How does an antibody grip a surface that carries both kinds of charge? The target, a transcriptional regulator, presents strands rich in lysine and arginine beside acidic loops and helices. Burying a charged group means stripping away its water, a cost that its new neighbors have to repay.

Target sequence: MTDETLEEACRALEQQYDAESDSVEGLEERRPADETVTTQETVFGALANDHRVRILEALRDGELCACELQVVLEAPQSTVATHLRTLRDAGLVKTRKKGKWTYYRIADTAVFELLDVAAVVETPTE

Starting antibody Fv: VH: EVQLVESGGGLVQPGGSLRLSCAASGFTISDYEIHWVRQAPGKGLEWVASIDIDGGFTSYADSVKGRFTISADTSKNTAYLQMNSLRAEDTAVYYCAREPDYDDDKIIRDPVMAYWGQGTLVTVSS VL: DIQMTQSPSSLSASVGDRVTITCRASQSISSYLAWYQQKPGKAPKLLIYSASSLQSGVPSRFSGSRSGTDFTLTISSLQPEDFATYYCQQGLVDPLTFGQGTKVEIK

Structure prediction before any mutation:
Amino acid sequence: MTDETLEEACRALEQQYDAESDSVEGLEERRPADETVTTQETVFGALANDHRVRILEALRDGELCACELQVVLEAPQSTVATHLRTLRDAGLVKTRKKGKWTYYRIADTAVFELLDVAAVVETPTE
Amino acid sequence: EVQLVESGGGLVQPGGSLRLSCAASGFTISDYEIHWVRQAPGKGLEWVASIDIDGGFTSYADSVKGRFTISADTSKNTAYLQMNSLRAEDTAVYYCAREPDYDDDKIIRDPVMAYWGQGTLVTVSS
Amino acid sequence: DIQMTQSPSSLSASVGDRVTITCRASQSISSYLAWYQQKPGKAPKLLIYSASSLQSGVPSRFSGSRSGTDFTLTISSLQPEDFATYYCQQGLVDPLTFGQGTKVEIK
């Protein structure tokens, strides 16, 4: 559809709503809460990265330190540290300190559910 | 000698508030994860909350989220459980507990409770 | 949340008996399973962590094992001081959850 054709369709749709209800009030009620969208964006943004997903999958079986995650990711310390900070700031992992060592763990069972559901979504194989 | 001493329990009406204290000695409270665990009369154990002061994280059981707040004052070497909007089902003995000793040669990764206080009774009744 | 189901709820046994208590997790918890002993009027005492590791000061007659999501506490030869209630606890993810407990009584 061209932009001009889209504008014509939108004008026709507005006239249809006006004739039936004098307003588009039903559509306005479909607006999500800003807080809900902000929370969803934060979580999905933190998950939208290959390394961060690999970190979360590695943590399914218990906590790991940053050194162990370097091995899992085959990535430098600075890369792992950056991703761990992003995951922690989004509330997806928690830290625990044991002496000199900082260990990371999954923060909530909801994280397991997010990963599981994402894995079964059919994506294009191209 | 590691010791944990709870105080602040008592009788309170539904909707009331109490603050429990867990005074620690023999260790620095910011070095170890601290838990609150409760046990209703004649019932089993229920985990309530945890704090990792150095890690900067707290966590709560679903049954107490939004009503209870775990905190600590490192200058007093004491952890706290602030309990608001109390209900009859909050009636229990409340224990504070600490994770096991650690050293660089032996790291226990489990969030387990090796040291326990004597408990303080909270009764929520009209 | 991960539910922990203990079996049996109670048992009667004699001094010298081999006692077995089981705990099943509602999903995989790896080896993040602890066992506690509690006597009436006392705080719990940690016996086993990481499914099979014996806590310092705990007698060697206590042992733990794992098969998938099933965990077992075994007392090889029951002693008079072992009559108590036993709890399992998962430590993989918050909220930390306990089993409902198993009371071991004298026959």
């Amino acid at each position: 559809m061209t932009d001009e054709t889209l504008e014509e369709a939108c004008r026709a749709l507005e006239q249809q709503y006006d004739a039936e209800s004098d307003s588009v009030e039903g559509l306005e009620e479909r607006r999500p809460a800003d807080e809900t969208v902000t929370t969803q964006e934060t979580v999905f943004g933190a998950l939208a990265n290959d390394h961060r997903v690999r970190i979360l999958e590695a943590l399914r079986d218990g906590e790991l330190c940053a050194c162990e995650l370097q091995v899992v990711l085959e990535a430098p310390q600075s890369t792992v540290a950056t991703h761990l900070r992003t995951l922690r700031d989004a509330g997806l992992v928690k830290t625990r300190k044991k002496g000199k060592w900082t260990y990371y763990r999954i923060a909530d069972t909801a994280v397991f559910e997010l990963l599981d559901v994402a894995a079964v979504v059919e994506t294009p194989t191209e | 000698e590691v010791q944990l001493v709870e105080s602040g329990g008592g009788l309170v009406q539904p909707g009331g508030s109490l603050r429990l204290s867990c005074a620690a000695s023999g260790f620095t409270i910011s070095d170890y994860e601290i838990h609150w665990v409760r046990q209703a009369p004649g019932k089993g154990l229920e985990w309530v909350a945890s704090i990792d002061i150095d890690g900067g994280f707290t966590s709560y059981a679903d049954s107490v989220k939004g009503r209870f707040t775990i905190s600590a004052d490192t200058s007093k070497n004491t952890a706290y459980l602030q309990m608001n909007s109390l209900r009859a089902e909050d009636t229990a003995v409340y224990y504070c507990a600490r994770e096991p000793d650690y050293d660089d040669d032996k790291i226990i990764r489990d969030p387990v409770m090796a040291y326990w206080g004597q408990g303080t009774l909270v009764t929520v009744s009209s | 949340d991960i539910q922990m189901t203990q079996s049996p709820s109670s048992l009667s046994a004699s001094v010298g008996d081999r006692v077995t208590i089981t705990c099943r997790a509602s999903q995989s918890i790896s080896s993040y399973l602890a066992w506690y002993q509690q006597k009436p009027g006392k705080a719990p005492k940690l016996l086993i962590y990481s499914a099979s590791s014996l806590q310092s000061g705990v007698p060697s007659r206590f042992s733990g094992s794992r098969s998938g999501t099933d965990f077992t506490l075994t007392i090889s030869s029951l002693q008079p001081e072992d009559f108590a209630t036993y709890y399992c606890q998962q430590g993989l993810v918050d909220p930390l959850t306990f089993g409902q407990g198993t009371k071991v009584e004298i026959k």

Residues are numbered sequentially along each chain, not by an antibody convention. All structures and binding effects here come from computation, and none from laboratory measurement. Each round mutates the reference, meaning the best design so far.

## Round 1: heavy-chain 57, light-chain 94

Q: What do F to K at heavy-chain position 57 and D to F at light-chain position 94 do together? F57 rests against target R88, K94 and T95, and D94 forms salt bridges with target K94 and R105.

A: Predicted affinity falls sharply, and the model cannot place the antibody reliably. Adding positive charge and removing negative charge both plausibly clash with this basic patch, but their effects cannot be separated.

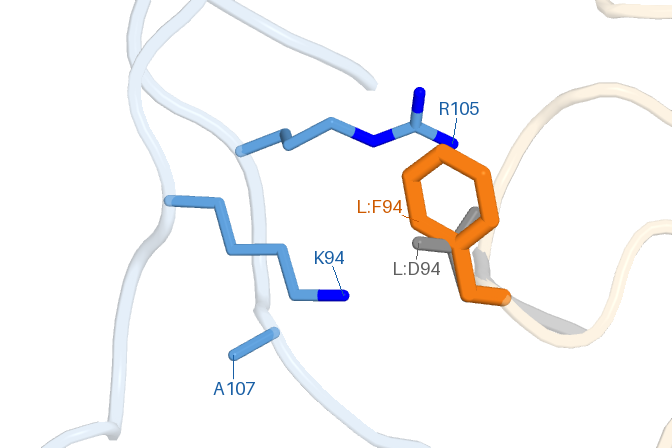
Light-chain D to F at position 94, overlaid on the earlier pose near target K94, R105 and A107, with the old side chain gray, the new one orange and target residues blue. Only one of the repeated predictions is pictured each time, with dashes for its possible hydrogen bonds; the discussion ignores those that don't recur across predictions.

## Round 2: heavy-chain 109

Q: What about R to M at heavy-chain position 109? R109 forms a salt bridge with target E68, hydrogen-bonds to the backbones of E63 and R96, and lies against E63 and Y103.

A: The variant is far less likely to bind, by the model, and its binding mode is uncertain. Methionine is long but uncharged, so it probably leaves the acidic patch without a partner.

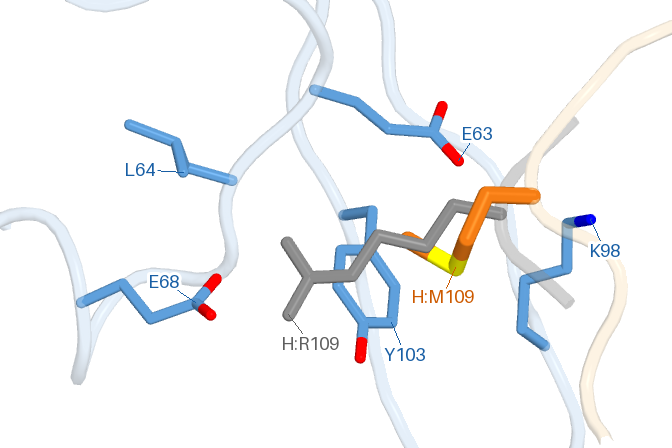
Heavy-chain R to M at position 109, near target E63, E68 and Y103.

## Round 3: light-chain 92

Q: How does L to W at light-chain position 92 fare? L92 touches target D61 and F112, and its backbone hydrogen-bonds to R105.

A: The predicted effect is negative. W92 lies against target R60, D61 and G62, while both it and light-chain V93 lose touch with target F112. The ring may be too bulky for leucine's place.

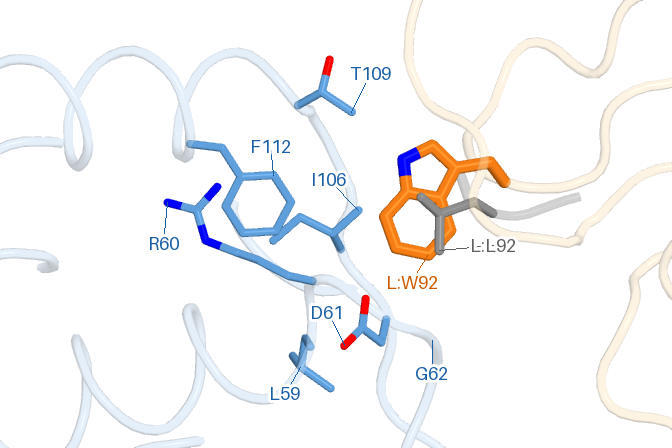
Light-chain L to W at position 92, near target R60, D61, G62 and F112.

## Round 4: heavy-chain 108

Q: What follows from I to E at heavy-chain position 108? I108 engages the target only through a backbone hydrogen bond to K98.

A: Predicted affinity falls, and no dependable pose emerges. Glutamate could make the same backbone bond, so the contacts do not explain this. Isoleucine may help shape its loop.

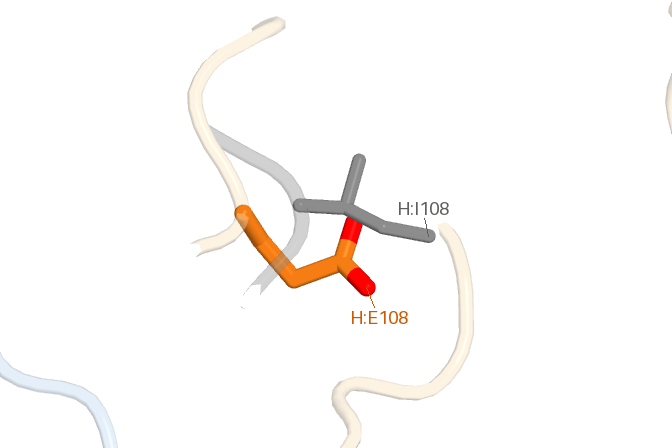
Heavy-chain I to E at position 108, with no target residue close enough to draw.

## Round 5: heavy-chain 111

Q: And P to L at heavy-chain position 111, where proline sits against target R96?

A: The predicted effect is positive, and this variant becomes the reference. L111 leans on target R105, while target R96 switches its salt bridge from heavy-chain E33 to D52. Leucine may cover the arginine's hydrocarbon stem or let the loop relax, though several contacts shift at once.

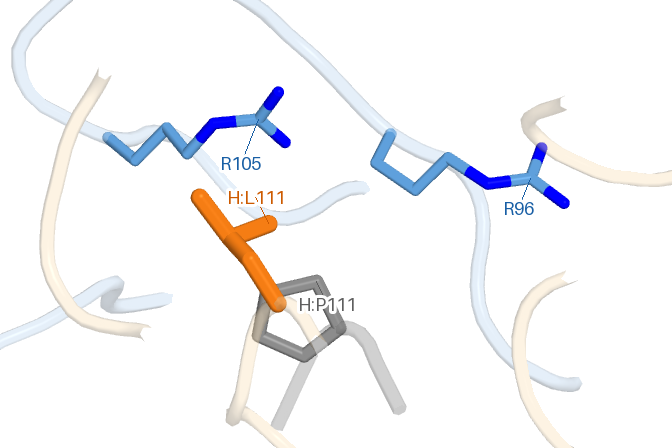
Heavy-chain P to L at position 111, near target R96 and R105.

## Round 6: heavy-chain 109

Q: What does R to Y at heavy-chain position 109 bring? R109 still pairs with target E68, hydrogen-bonds to the E63 backbone and touches E63 and Y103.

A: Predicted affinity drops steeply. Y109 stays against target E63 and Y103 but loses the salt bridge and hydrogen bond, suggesting that filling the space cannot replace arginine's charged tip.

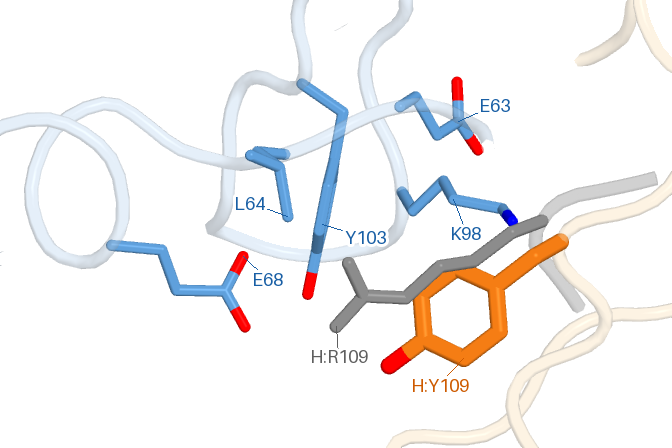
Heavy-chain R to Y at position 109, near target E63, E68 and Y103.

## Round 7: heavy-chain 57

Q: What happens with F to E at heavy-chain position 57? F57 now lies against target K94 and R105.

A: Predicted affinity is about unchanged, so the reference stays. E57 gains a salt bridge to target R88 and hydrogen bonds to T95 but leaves R105. The new bonds may only offset the lost ring and the cost of burying charge.

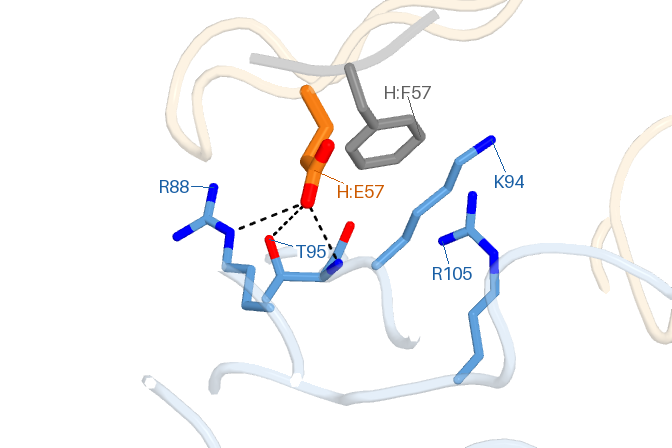
Heavy-chain F to E at position 57, near target R88, K94, T95 and R105.

## Round 8: heavy-chain 57

Q: How about F to W at heavy-chain position 57, starting from the same contacts with target K94 and R105?

A: By the model, this variant is more likely to bind, and it becomes the reference. W57 keeps both contacts and adds a hydrogen bond to the target T95 backbone. Tryptophan probably suits the spot because it combines a broad aromatic face with an NH donor.

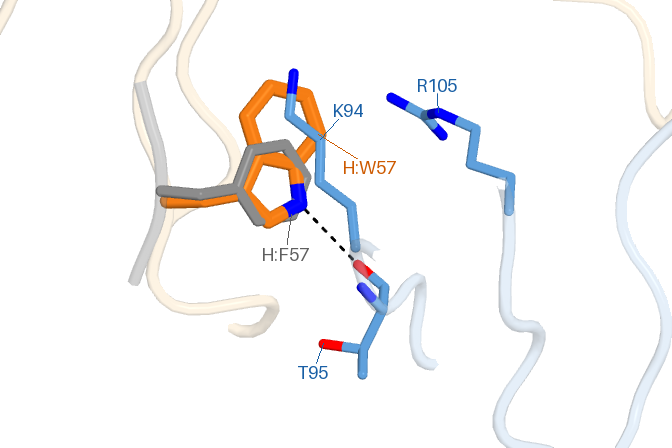
Heavy-chain F to W at position 57, near target K94, T95 and R105.

## Round 9: heavy-chain 32

Q: What comes of Y to W at heavy-chain position 32, where tyrosine only grazes target K98?

A: The predicted effect is neutral, and the mutation is not kept. W32 finds no lasting target contact, so this position seems peripheral.

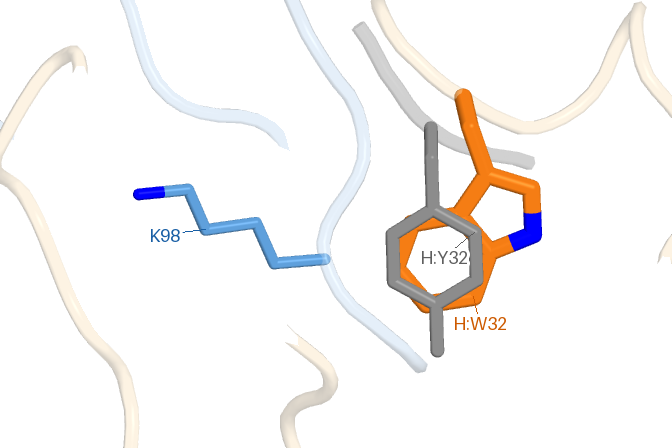
Heavy-chain Y to W at position 32, near target K98.

## Round 10: light-chain 32

Q: And Y to L at light-chain position 32? This tyrosine rests on target D61 and G62 and hydrogen-bonds to the D61 backbone.

A: Predicted affinity holds about level, leaving the reference in place. L32 merely brushes those residues. Either the tyrosine contributes little, or shifts elsewhere compensate, such as a salt bridge from heavy-chain E33 to target R96.

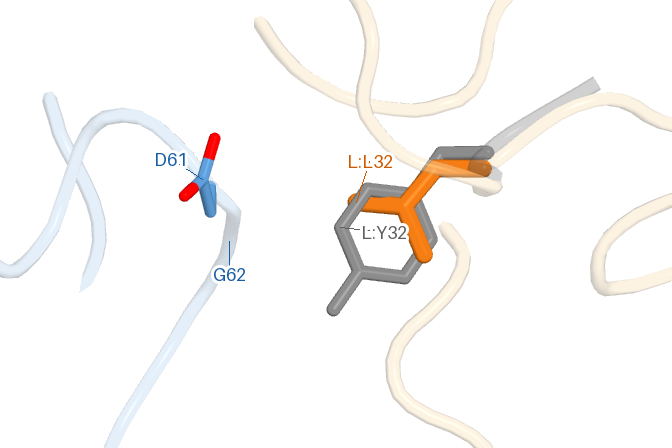
Light-chain Y to L at position 32, near target D61 and G62.

## Round 11: heavy-chain 109, light-chain 94

Q: What if R to L at heavy-chain position 109 joins D to Y at light-chain position 94? R109 holds target E63, E68 and Y103. D94 has a salt bridge to target K94 and a backbone hydrogen bond to T109.

A: The predicted effect is strongly negative. L109 still touches target E63 and Y103, and Y94 stays near target K94 and T109, but neither forms a salt bridge. Earlier rounds suggest that losing the arginine could suffice, so the tyrosine's share is unknown.

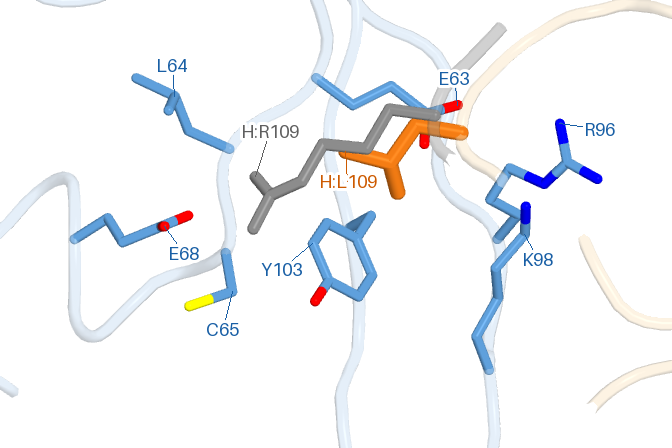
Heavy-chain R to L at position 109, near target E63, E68 and Y103.

## Round 12: light-chain 28 and 92

Q: How do S to T at light-chain position 28 and L to M at light-chain position 92 fare together? S28 skims target D61, and L92 touches D61 and F112.

A: The pair is less likely to bind, by the model. Both new residues keep the old contacts. Light-chain Y32 loses its hydrogen bond to target D61, but that loss was tolerated in round 10, so the cause is unclear.

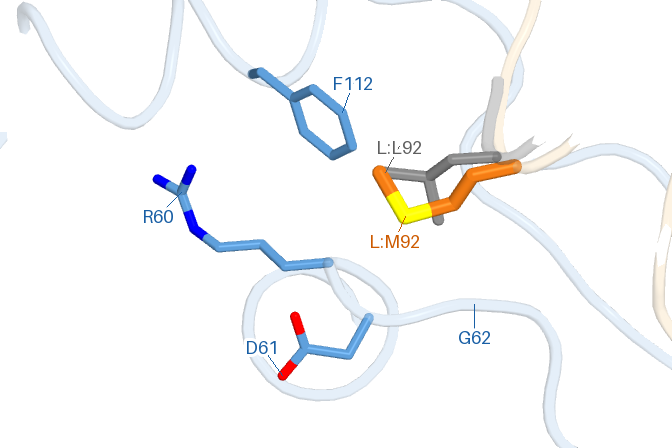
Light-chain L to M at position 92, near target D61 and F112.

## Round 13: heavy-chain 52, light-chain 94

Q: What about D to N at heavy-chain position 52 with D to E at light-chain position 94? D52 makes only glancing contact with target T95 and R96, while D94 bonds to target K94 and T109.

A: Predicted affinity rises, and both mutations enter the reference. N52 hydrogen-bonds to the target T95 backbone. E94 keeps aspartate's bonds and adds a salt bridge to target R105. Asparagine's donor group and glutamate's longer reach may each help, but neither is tested alone.

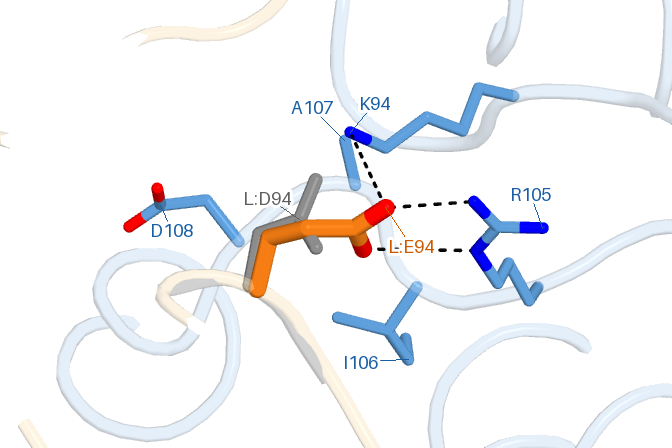
Light-chain D to E at position 94, near target K94 and R105.

## Round 14: heavy-chain 33

Q: What does E to R at heavy-chain position 33 do? E33 lies against target R96 and forms a salt bridge with R105.

A: Predicted affinity falls a long way. R33 puts positive charge beside both target arginines, probably turning attraction into repulsion, and heavy-chain N52 loses its bond to target T95.

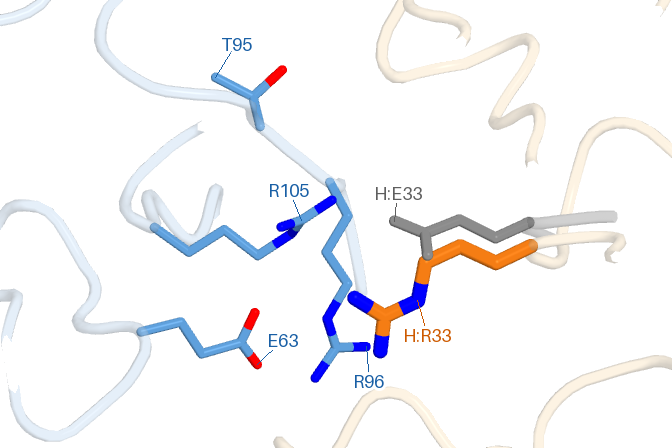
Heavy-chain E to R at position 33, near target R96 and R105.

## What this target wants

The best design is the round 13 variant, carrying heavy-chain N52, W57 and L111 and light-chain E94. Its modelled interface is confident, and its predicted affinity is far above the starting design's.

Final sequence: VH: EVQLVESGGGLVQPGGSLRLSCAASGFTISDYEIHWVRQAPGKGLEWVASINIDGGWTSYADSVKGRFTISADTSKNTAYLQMNSLRAEDTAVYYCAREPDYDDDKIIRDLVMAYWGQGTLVTVSS VL: DIQMTQSPSSLSASVGDRVTITCRASQSISSYLAWYQQKPGKAPKLLIYSASSLQSGVPSRFSGSRSGTDFTLTISSLQPEDFATYYCQQGLVEPLTFGQGTKVEIK

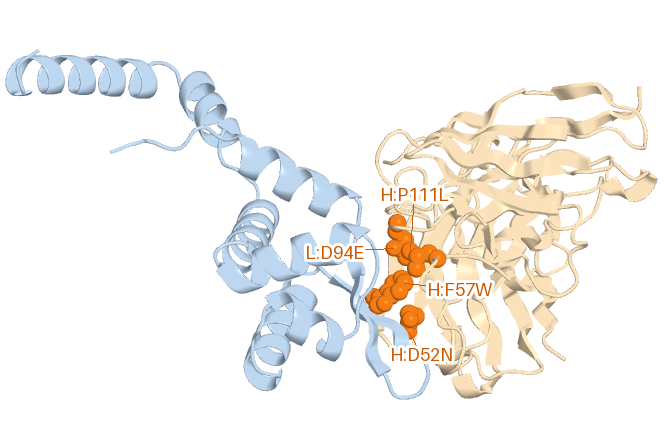
The final complex, with the target pale blue, the binder pale orange and side chains that differ from the start as orange spheres.

The predictions favor matching charge patch by patch. Heavy-chain R109 belongs opposite target E63 and E68, where every uncharged replacement tried fares much worse. Acidic heavy-chain E33 and light-chain E94 face the basic patch of target K94, R96 and R105.

Around those charges, the model prefers heavy-chain W57 and L111 against the long basic side chains, with W57 and heavy-chain N52 bonding to the target T95 backbone. Light-chain L92 and V93 provide modestly sized hydrophobic cover for target F112. Position 32 in either chain tolerates the substitution tried.

The predictions argue against positive charge facing the basic strands, a bulky ring at light-chain position 92, and glutamate in place of heavy-chain I108.